Mutating a nanobody against a lipocalin-like domain

The target is a lipocalin-like domain-containing protein from Flavobacteriaceae, possibly represented here by a single domain. The site lies mainly on its β-strands, with some adjoining loops.

Target sequence: MKTKTLFFITLFGILFASCESELSTKDFMVDSWQTTYLKIEMVTVNKTDSLQVYEDKFENNPTLVAQSKYNKDGTFSAWFKNKKGEQVSKSTGKWNVVKDSLTVEFNYGGRDMKVSYFITKTDEGFIGKSTYDWDEDGDFDDLLTMETKRIKTD

Starting nanobody sequence: QVQLQESGGGLVQAGGSLRLSCTYSGQTDSILALGWFRQAPGKERETVATITTNSGSTQYADAVKGRFTISRDNAKDTVYLEMNSLKPEDTAVYYCASLRLVPTFAVEYNWGQGTQVTVSS

Co-folded model of the target and the binder:
């Protein structure tokens, strides 16, 4: 009789812990973020396999740092933070996640932009990967990789 | 946004040299890379040379390696393309372009109007 009661209490505790470990990527994104790593790989498509790589680890007092906030209502904001700690170049828009694909839509400098990222969760934040076509040849071979950390924003 | 303006194009004989210049202005603090591109009549635009703003790393199309040099003068907000040993197949409109980070982890491309380079045989 007493042993069966202990068994149920132990099982109940395990089930509650398991339920809290399964956060969807959409629910995970509802937070504030700062970019801590950026890599862009630029490929020439028609003439060479030359690869230009831009990489920034945001070391040594960076001039601008990208920050963002994703809201439960499907709105977001993003901005740079300068060396004085001021927010500059603020943009707002809409976001959604389907599985692990984040899509953001915003207007920046009078242009409507839509970008998609594949999201991988990390201990401190997430990795986002996207493709771009810098030379406008129709091959989306240019790769963007960002890493982030969770932050608090007002 | 970034505004870009090319200059220095013209007519040159094969084996000759030209230097293109591109001045840029606007939101230049978030520019990640600058590049020169070209488009010959009836062809798609192609990358010629690129340079990064944080390290100065350069890359070149195979067709121009050893003949062309990209460089940047930060004090003048200017990127250059030194073109040597020019060939008729280098005839094209040459464009300057910038790649800029926007806060949403997206990139913004901006293009100049182009400058014509004509290499006669």
């Amino acid at each position: 009789m007493k042993t069966k009661t202990l068994f149920f209490i132990t099982l109940f505790g395990i089930l509650f812990a398991s339920c809290e470990s399964e956060l969807s990527t959409k629910d995970f994104m509802v937070d504030s973020w700062q970019t801590t790593y950026l890599k862009i790989e630029m490929v020439t498509v028609n003439k060479t396999d030359s690869l230009q790589v831009y990489e920034d680890k945001f070391e040594n007092n960076p001039t601008l740092v990208a920050q963002s906030k994703y809201n439960k209502d499907g709105t977001f904001s993003a901005w740079f933070k300068n060396k004085k700690g001021e927010q500059v170049s603020k943009s707002t828009g809409k976001w959604n996640v389907v599985k692990d694909s984040l899509t953001v839509e915003f207007n920046y400098g009078g242009r409507d932009m839509k970008v998609s990222y594949f999201i991988t969760k990390t201990d401190e934040g997430f990795i986002g990967k996207s493709t771009y076509d810098w030379d406008e040849d129709g091959d989306f071979d240019d790769l963007l990789t960002m890493e982030t950390k969770r932050i608090k924003t007002d | 946004q970034v505004q870009l303006q090319e200059s220095g194009g013209g007519l040159v004989q094969a084996g000759g040299s030209l230097r293109l210049s591109c001045t840029y202005s606007g939101q230049t603090d978030s520019i990640l890379a600058l590049g020169w591109f070209r488009q010959a009549p009836g062809k798609e635009r192609e990358t010629v040379a690129t340079i990064t703003t944080n390290s100065g790393s350069t890359q070149y199309a195979d067709a121009v390696k050893g003949r062309f040099t990209i460089s940047r003068d930060n004090a003048k907000d200017t990127v250059y393309l030194e073109m040597n040993s020019l060939k008729p197949e280098d005839t094209a409109v040459y464009y300057c372009a910038s790649l800029r980070l926007v806060p949403t982890f997206a990139v913004e491309y901006n293009w100049g109007q182009g400058t014509q380079v004509t290499v006669s045989s």

Residues are numbered sequentially along each chain, not by an antibody scheme, and all mutations are in the nanobody. Every structure and binding effect described here is computed, and none has been measured. Each mutant is made from the running best, initially the starting design, and compared with it.

1. p.Gln27Phe/p.Val102Ser changes CDR1 Gln27, which grazes target Ser89 and Tyr108, and CDR3 Val102, which packs against that tyrosine. The mutant is a comparable predicted binder and is not kept. Phe27 meets target Leu64 and Phe80, and Ser102 meets target Phe106 and Tyr108, with no net benefit.

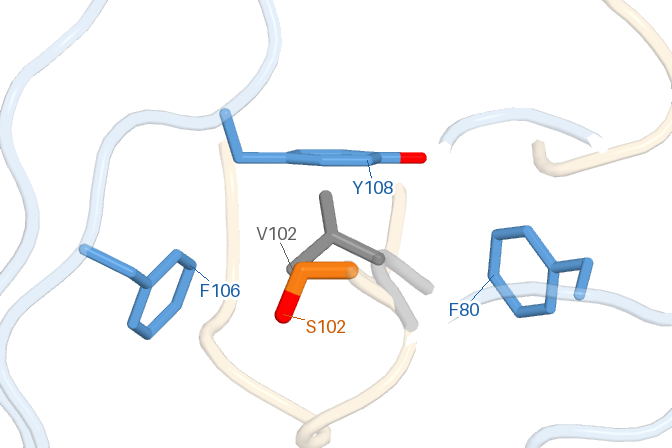
Position 102 is shown with target Phe80, Phe106 and Tyr108 in blue, the old valine in gray and the new serine in orange. Throughout, dashed lines are the polar contacts of just the one model drawn; the text goes by what most predictions agree on, which may be fewer bonds.

2. p.Leu101Pro replaces a CDR3 leucine resting on target Leu38 and Phe80. The result is a poorer predicted binder. Proline retains only Phe80, and the nanobody shifts on the target. Its short, rigid ring probably both underfills the space and constrains the loop.

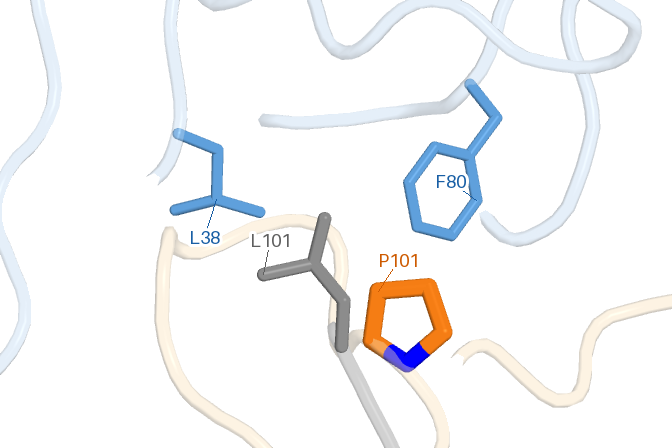
p.Leu101Pro is shown with target Leu38 and Phe80.

3. p.Leu34Val/p.Leu99Pro alters CDR1 Leu34, at the edge of target Trp134, and CDR3 Leu99, which lies against target Met42 and Trp134. This mutant is a poorer predicted binder. Val34 has no persistent contact, and Pro99 loses Met42. Reduced hydrophobic packing is a plausible cause, though either mutation could be responsible.

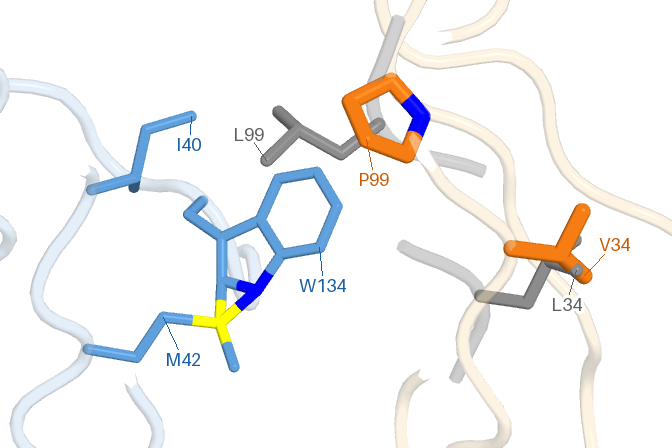
p.Leu34Val/p.Leu99Pro is shown with target Ile40, Met42 and Trp134.

4. In p.Gly35Asp/p.Asn54Pro, the original CDR1 glycine brushes target Trp134, while the CDR2 asparagine packs on target Tyr54 and hydrogen-bonds to the backbone of target Glu55. The pair gives a poorer predicted binder. Asp35 only grazes target Gln52, Pro54 loses its contacts, and the pose moves. The missing hydrogen bond may matter, as may crowding by a charged side chain at 35.

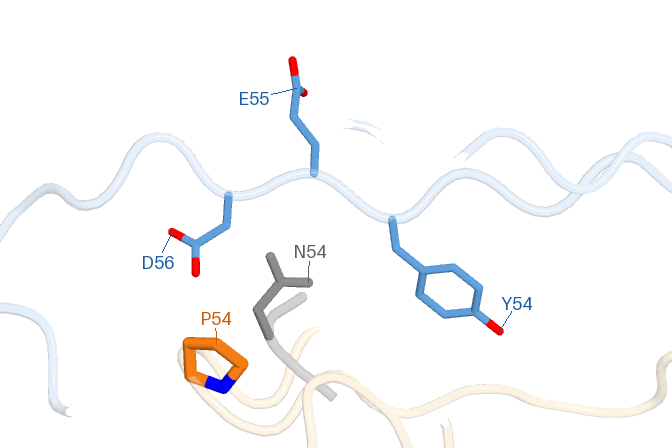
p.Asn54Pro is shown with target Tyr54, Glu55 and Asp56.

5. p.Val102Leu lengthens the CDR3 side chain lying against target Tyr108. The mutant is a better predicted binder and becomes the running best. Leucine packs on both target Phe106 and Tyr108, and nanobody Gln1 and Glu108 gain hydrogen bonds to the tyrosine. Serine also touches both rings in mutant 1, so the advantage probably comes from leucine's larger nonpolar surface.

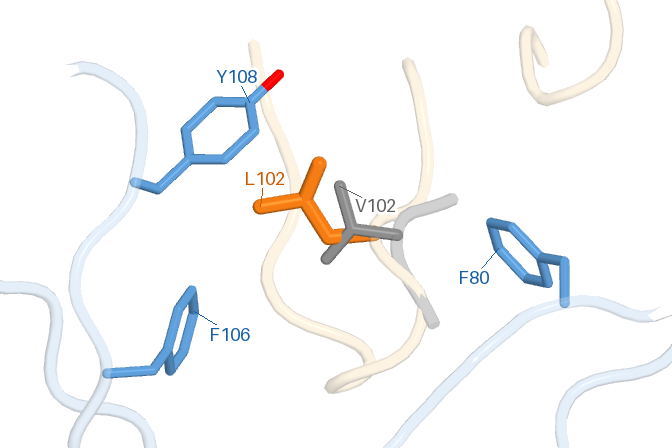
p.Val102Leu is shown with target Phe80, Phe106 and Tyr108.

6. p.Phe105Leu removes a CDR3 ring surrounded by target Thr35, Leu38, Ala66, Tyr117, Leu144 and Met146. An equivalent predicted binder results, and phenylalanine stays. Leucine packs only on Met146 but hydrogen-bonds through its backbone to Tyr117. Nanobody Leu101 settles against target Leu38 and Phe80, perhaps compensating.

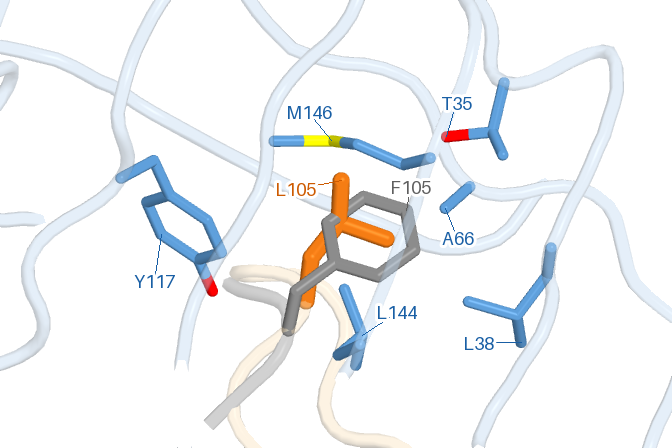
p.Phe105Leu is shown with target Thr35, Leu38, Ala66, Tyr117, Leu144 and Met146.

7. p.Ala97Ser/p.Pro103Leu changes two CDR3 residues: Ala97, marginally in contact with target Trp134, and Pro103, seated against target Ala78, Trp79, Phe80 and Ser89. The mutant is a poorer predicted binder. Ser97 has no stable partner, Leu103 lies against target Phe76, Ala78, Ser91 and Phe106, and the pose changes. Proline may be needed to shape the loop, although its effect is not isolated.

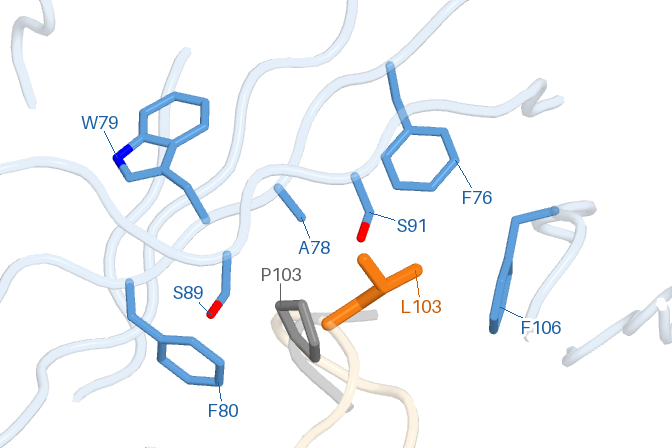
p.Pro103Leu is shown with target Phe76, Ala78, Trp79, Phe80, Ser89, Ser91 and Phe106.

8. p.Gln59Thr shortens a CDR2 residue that hydrogen-bonds to target Ser50 and packs along Ser50, Leu51 and Gln52. The mutant is neither a better nor a poorer predicted binder and is set aside. Threonine keeps only Gln52, suggesting that the other contacts contribute little.

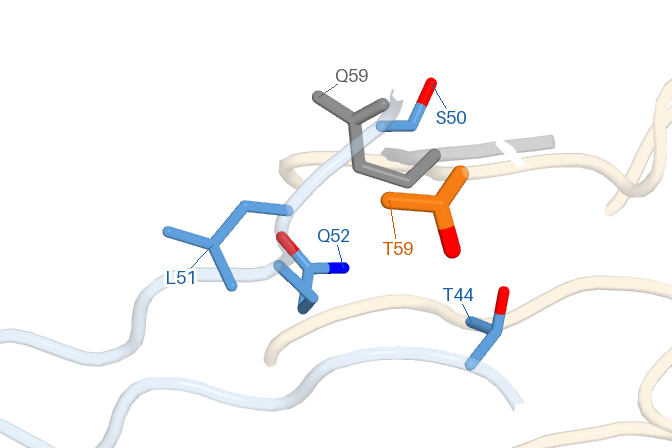
p.Gln59Thr is shown with target Thr44, Ser50, Leu51 and Gln52.

9. p.Asn54Leu/p.Pro103Ile replaces the asparagine that holds target Tyr54 and Glu55 and the proline that rests on target Ala78 to Phe80 and Ser89. This is a far poorer predicted binder. Leu54 makes no lasting contact, Ile103 meets target Phe76 and Phe106 instead, and the nanobody is displaced. Together with mutants 4 and 7, this suggests that both original residues help position the nanobody.

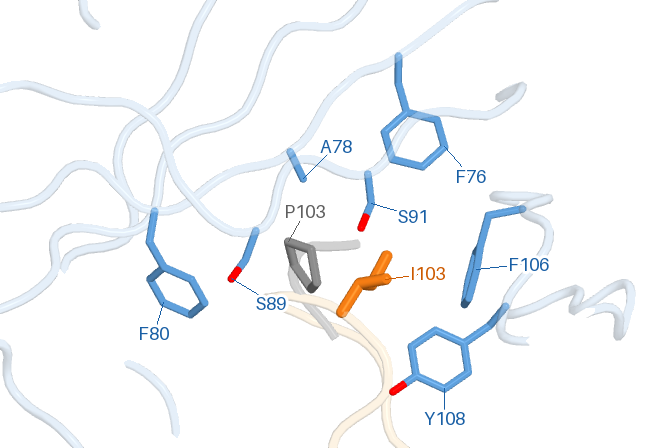
p.Pro103Ile is shown with target Phe76, Ala78, Phe80, Ser89, Phe106 and Tyr108.

10. p.Val107Thr puts a hydroxyl on a CDR3 residue that packs against target Tyr132. The mutant is a similar predicted binder, so the running best stands. Threonine trades that packing for a hydrogen bond to target Asp142, apparently an even exchange.

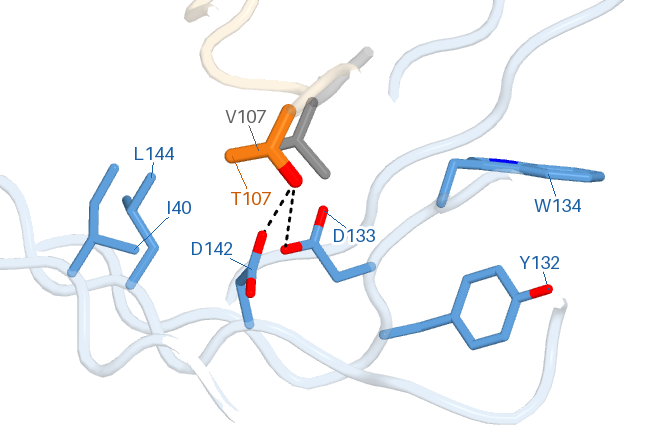
p.Val107Thr is shown with target Tyr132, Trp134, Asp142 and Leu144.

11. p.Phe105Ser places a small polar residue where the ring contacts target Leu38, Tyr117, Met146 and their neighbours. It yields a comparable predicted binder and is not retained. Like leucine, serine touches Met146 and bonds to Tyr117 through its backbone. The ring thus seems dispensable despite its extensive packing.

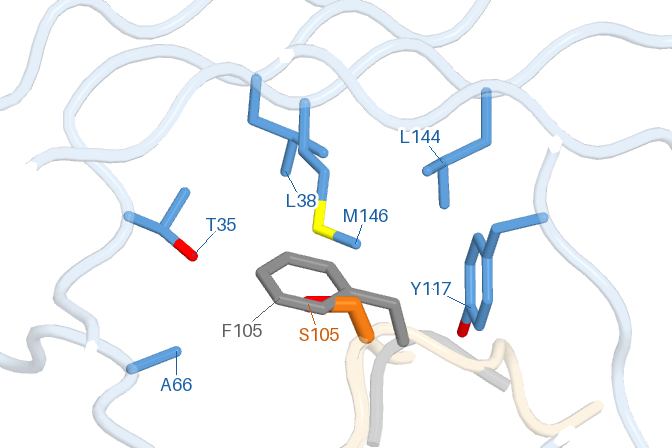
p.Phe105Ser is shown with target Thr35, Leu38, Ala66, Tyr117, Leu144 and Met146.

12. p.Gln59Ile makes the side chain beside target Ser50, Leu51 and Gln52 nonpolar. The mutant is about as good a predicted binder, and glutamine remains. Isoleucine preserves the packing without the hydrogen bond to Ser50, which again appears unimportant.

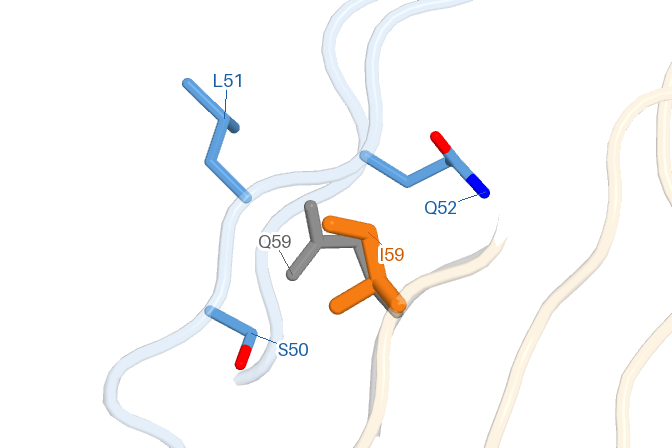
p.Gln59Ile is shown with target Ser50, Leu51 and Gln52.

13. p.Leu102Ala/p.Tyr109Pro changes the leucine against target Phe106 and Tyr108 and a CDR3 tyrosine against target Trp134. A poorer predicted binder emerges. Ala102 still touches both rings, while Pro109 contacts target Trp134 and Glu136 and forms a backbone hydrogen bond to target Arg111. Lost bulk at 102 would fit mutant 5, but the proline may share the blame.

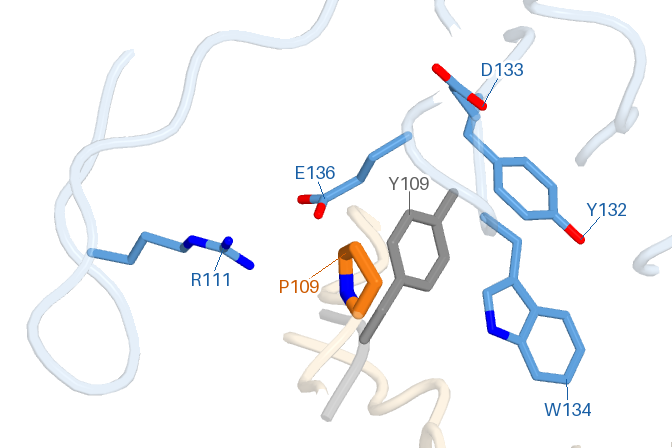
p.Tyr109Pro is shown with target Arg111, Tyr132, Trp134 and Glu136.

14. p.Thr53Ser trims a methyl group from a CDR2 residue that only skims target Tyr54. The mutant is an equivalent predicted binder and is not adopted. Serine is just as peripheral, so the methyl probably does little at the interface.

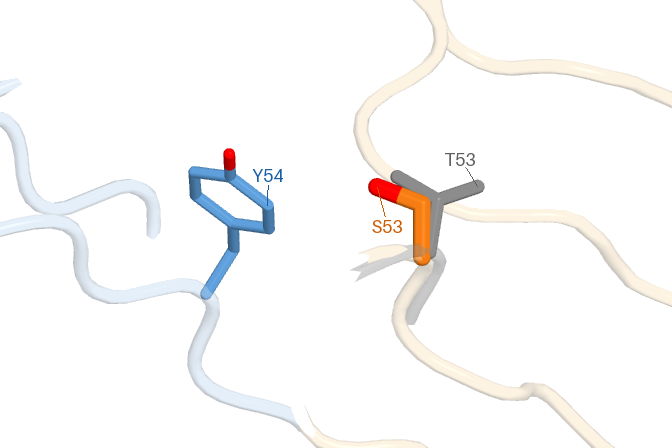
p.Thr53Ser is shown with target Tyr54.

15. p.Ser30Gly/p.Tyr109Val alters CDR1 Ser30, which rests on target Phe80, and the tyrosine beside target Trp134. The combination is a poorer predicted binder. Gly30 loses Phe80 and merely brushes target Leu64, while Val109 keeps Trp134. The cost could come from the lost contact, a looser CDR1 or the missing aromatic ring.

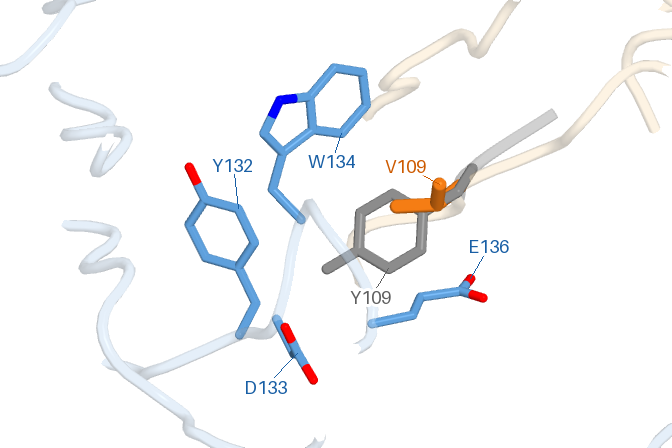
p.Tyr109Val is shown with target Tyr132, Asp133, Trp134 and Glu136.

16. p.Leu101Tyr/p.Val107Leu enlarges two CDR3 residues. Leu101 now only lightly contacts target Leu38, Ile40, Phe80 and Leu144, and Val107 packs on target Tyr132. The mutant is a better predicted binder, and both mutations enter the running best. Tyr101 packs against Leu38 and Phe80, Leu107 keeps Tyr132, and nanobody Asp29 reaches target Thr63. Fuller occupation of the hydrophobic surface is a likely reason, but neither mutation can be credited separately.

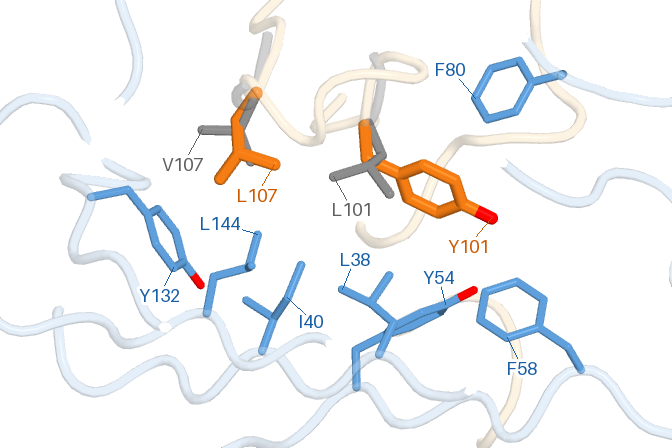
p.Leu101Tyr/p.Val107Leu is shown with target Leu38, Ile40, Tyr54, Phe58, Phe80 and Tyr132.

17. p.Ser30Ile puts a branched hydrophobic residue in place of the serine on target Phe80. This makes a poorer predicted binder. Isoleucine keeps that contact, so local packing offers no clear explanation. Elsewhere, nanobody Glu108 gains a salt bridge to target Arg111, but both it and Gln1 lose their hydrogen bonds to target Tyr108, which may account for the decline.

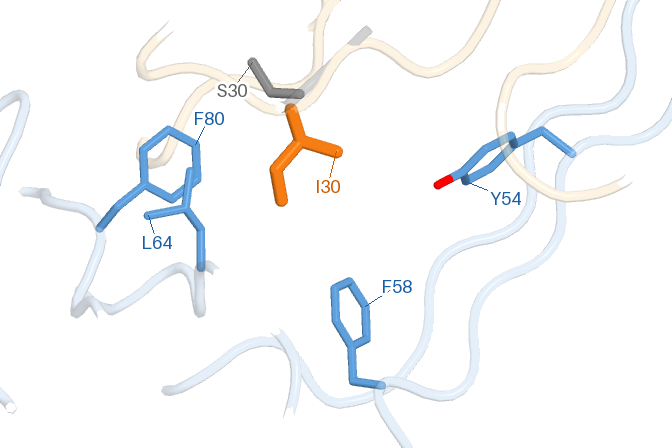
p.Ser30Ile is shown with target Tyr54, Phe58, Leu64 and Phe80.

18. p.Thr52Ile changes a CDR2 threonine lying against target Gln52 and Tyr54. The mutant is a better predicted binder and takes over as the running best. Isoleucine keeps both partners, and nanobody Tyr101 now also packs on target Tyr54. A larger, wholly nonpolar side chain probably suits the face of that ring.

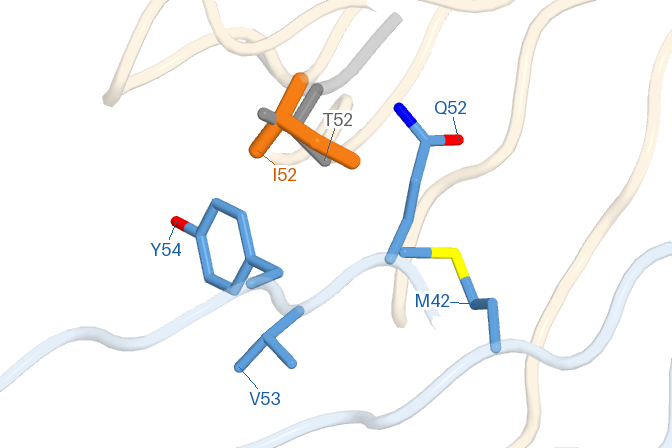
p.Thr52Ile is shown with target Met42, Gln52, Val53 and Tyr54.

The best design overall carries p.Thr52Ile/p.Leu101Tyr/p.Val102Leu/p.Val107Leu. It is a far better predicted binder than the starting nanobody, and its interface is modelled with confidence.

Final nanobody sequence: QVQLQESGGGLVQAGGSLRLSCTYSGQTDSILALGWFRQAPGKERETVATIITNSGSTQYADAVKGRFTISRDNAKDTVYLEMNSLKPEDTAVYYCASLRYLPTFALEYNWGQGTQVTVSS

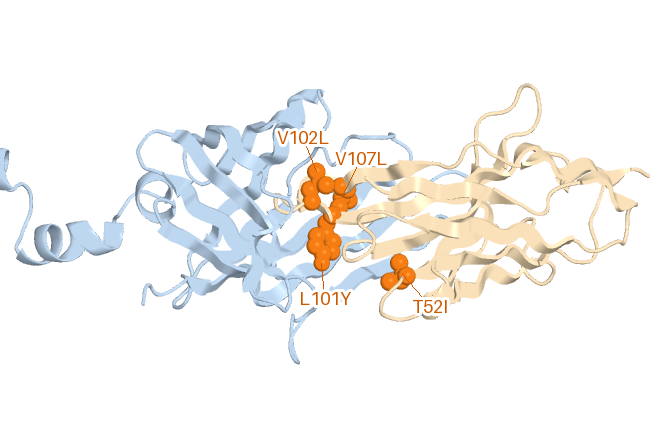
The final complex is shown with the target in pale blue, the nanobody in pale orange and the mutated side chains as orange spheres.

For this target, the predictions favor fuller nonpolar packing against its aromatic residues, chiefly from CDR3. Nanobody position 102 prefers leucine against target Phe106 and Tyr108, and position 52 prefers isoleucine against target Gln52 and Tyr54. Tyr101, spanning target Leu38, Tyr54 and Phe80, is favored together with Leu107.

The predictions also favor keeping compact Pro103 against target Ala78 to Phe80, polar Asn54 for its bond to the target Glu55 backbone, and small Ser30 beside target Phe80. The evidence for Pro103 and Asn54 comes only from double mutants, as does that for retaining Leu99 and Tyr109. Nanobody positions 53, 59 and 105 tolerate the substitutions tried, so extensive contact does not always mark an essential side chain. The changes to avoid are added bulk at 30, mutations that displace the nanobody, and new prolines in the binding loops, since every mutant that introduces one is a poorer predicted binder.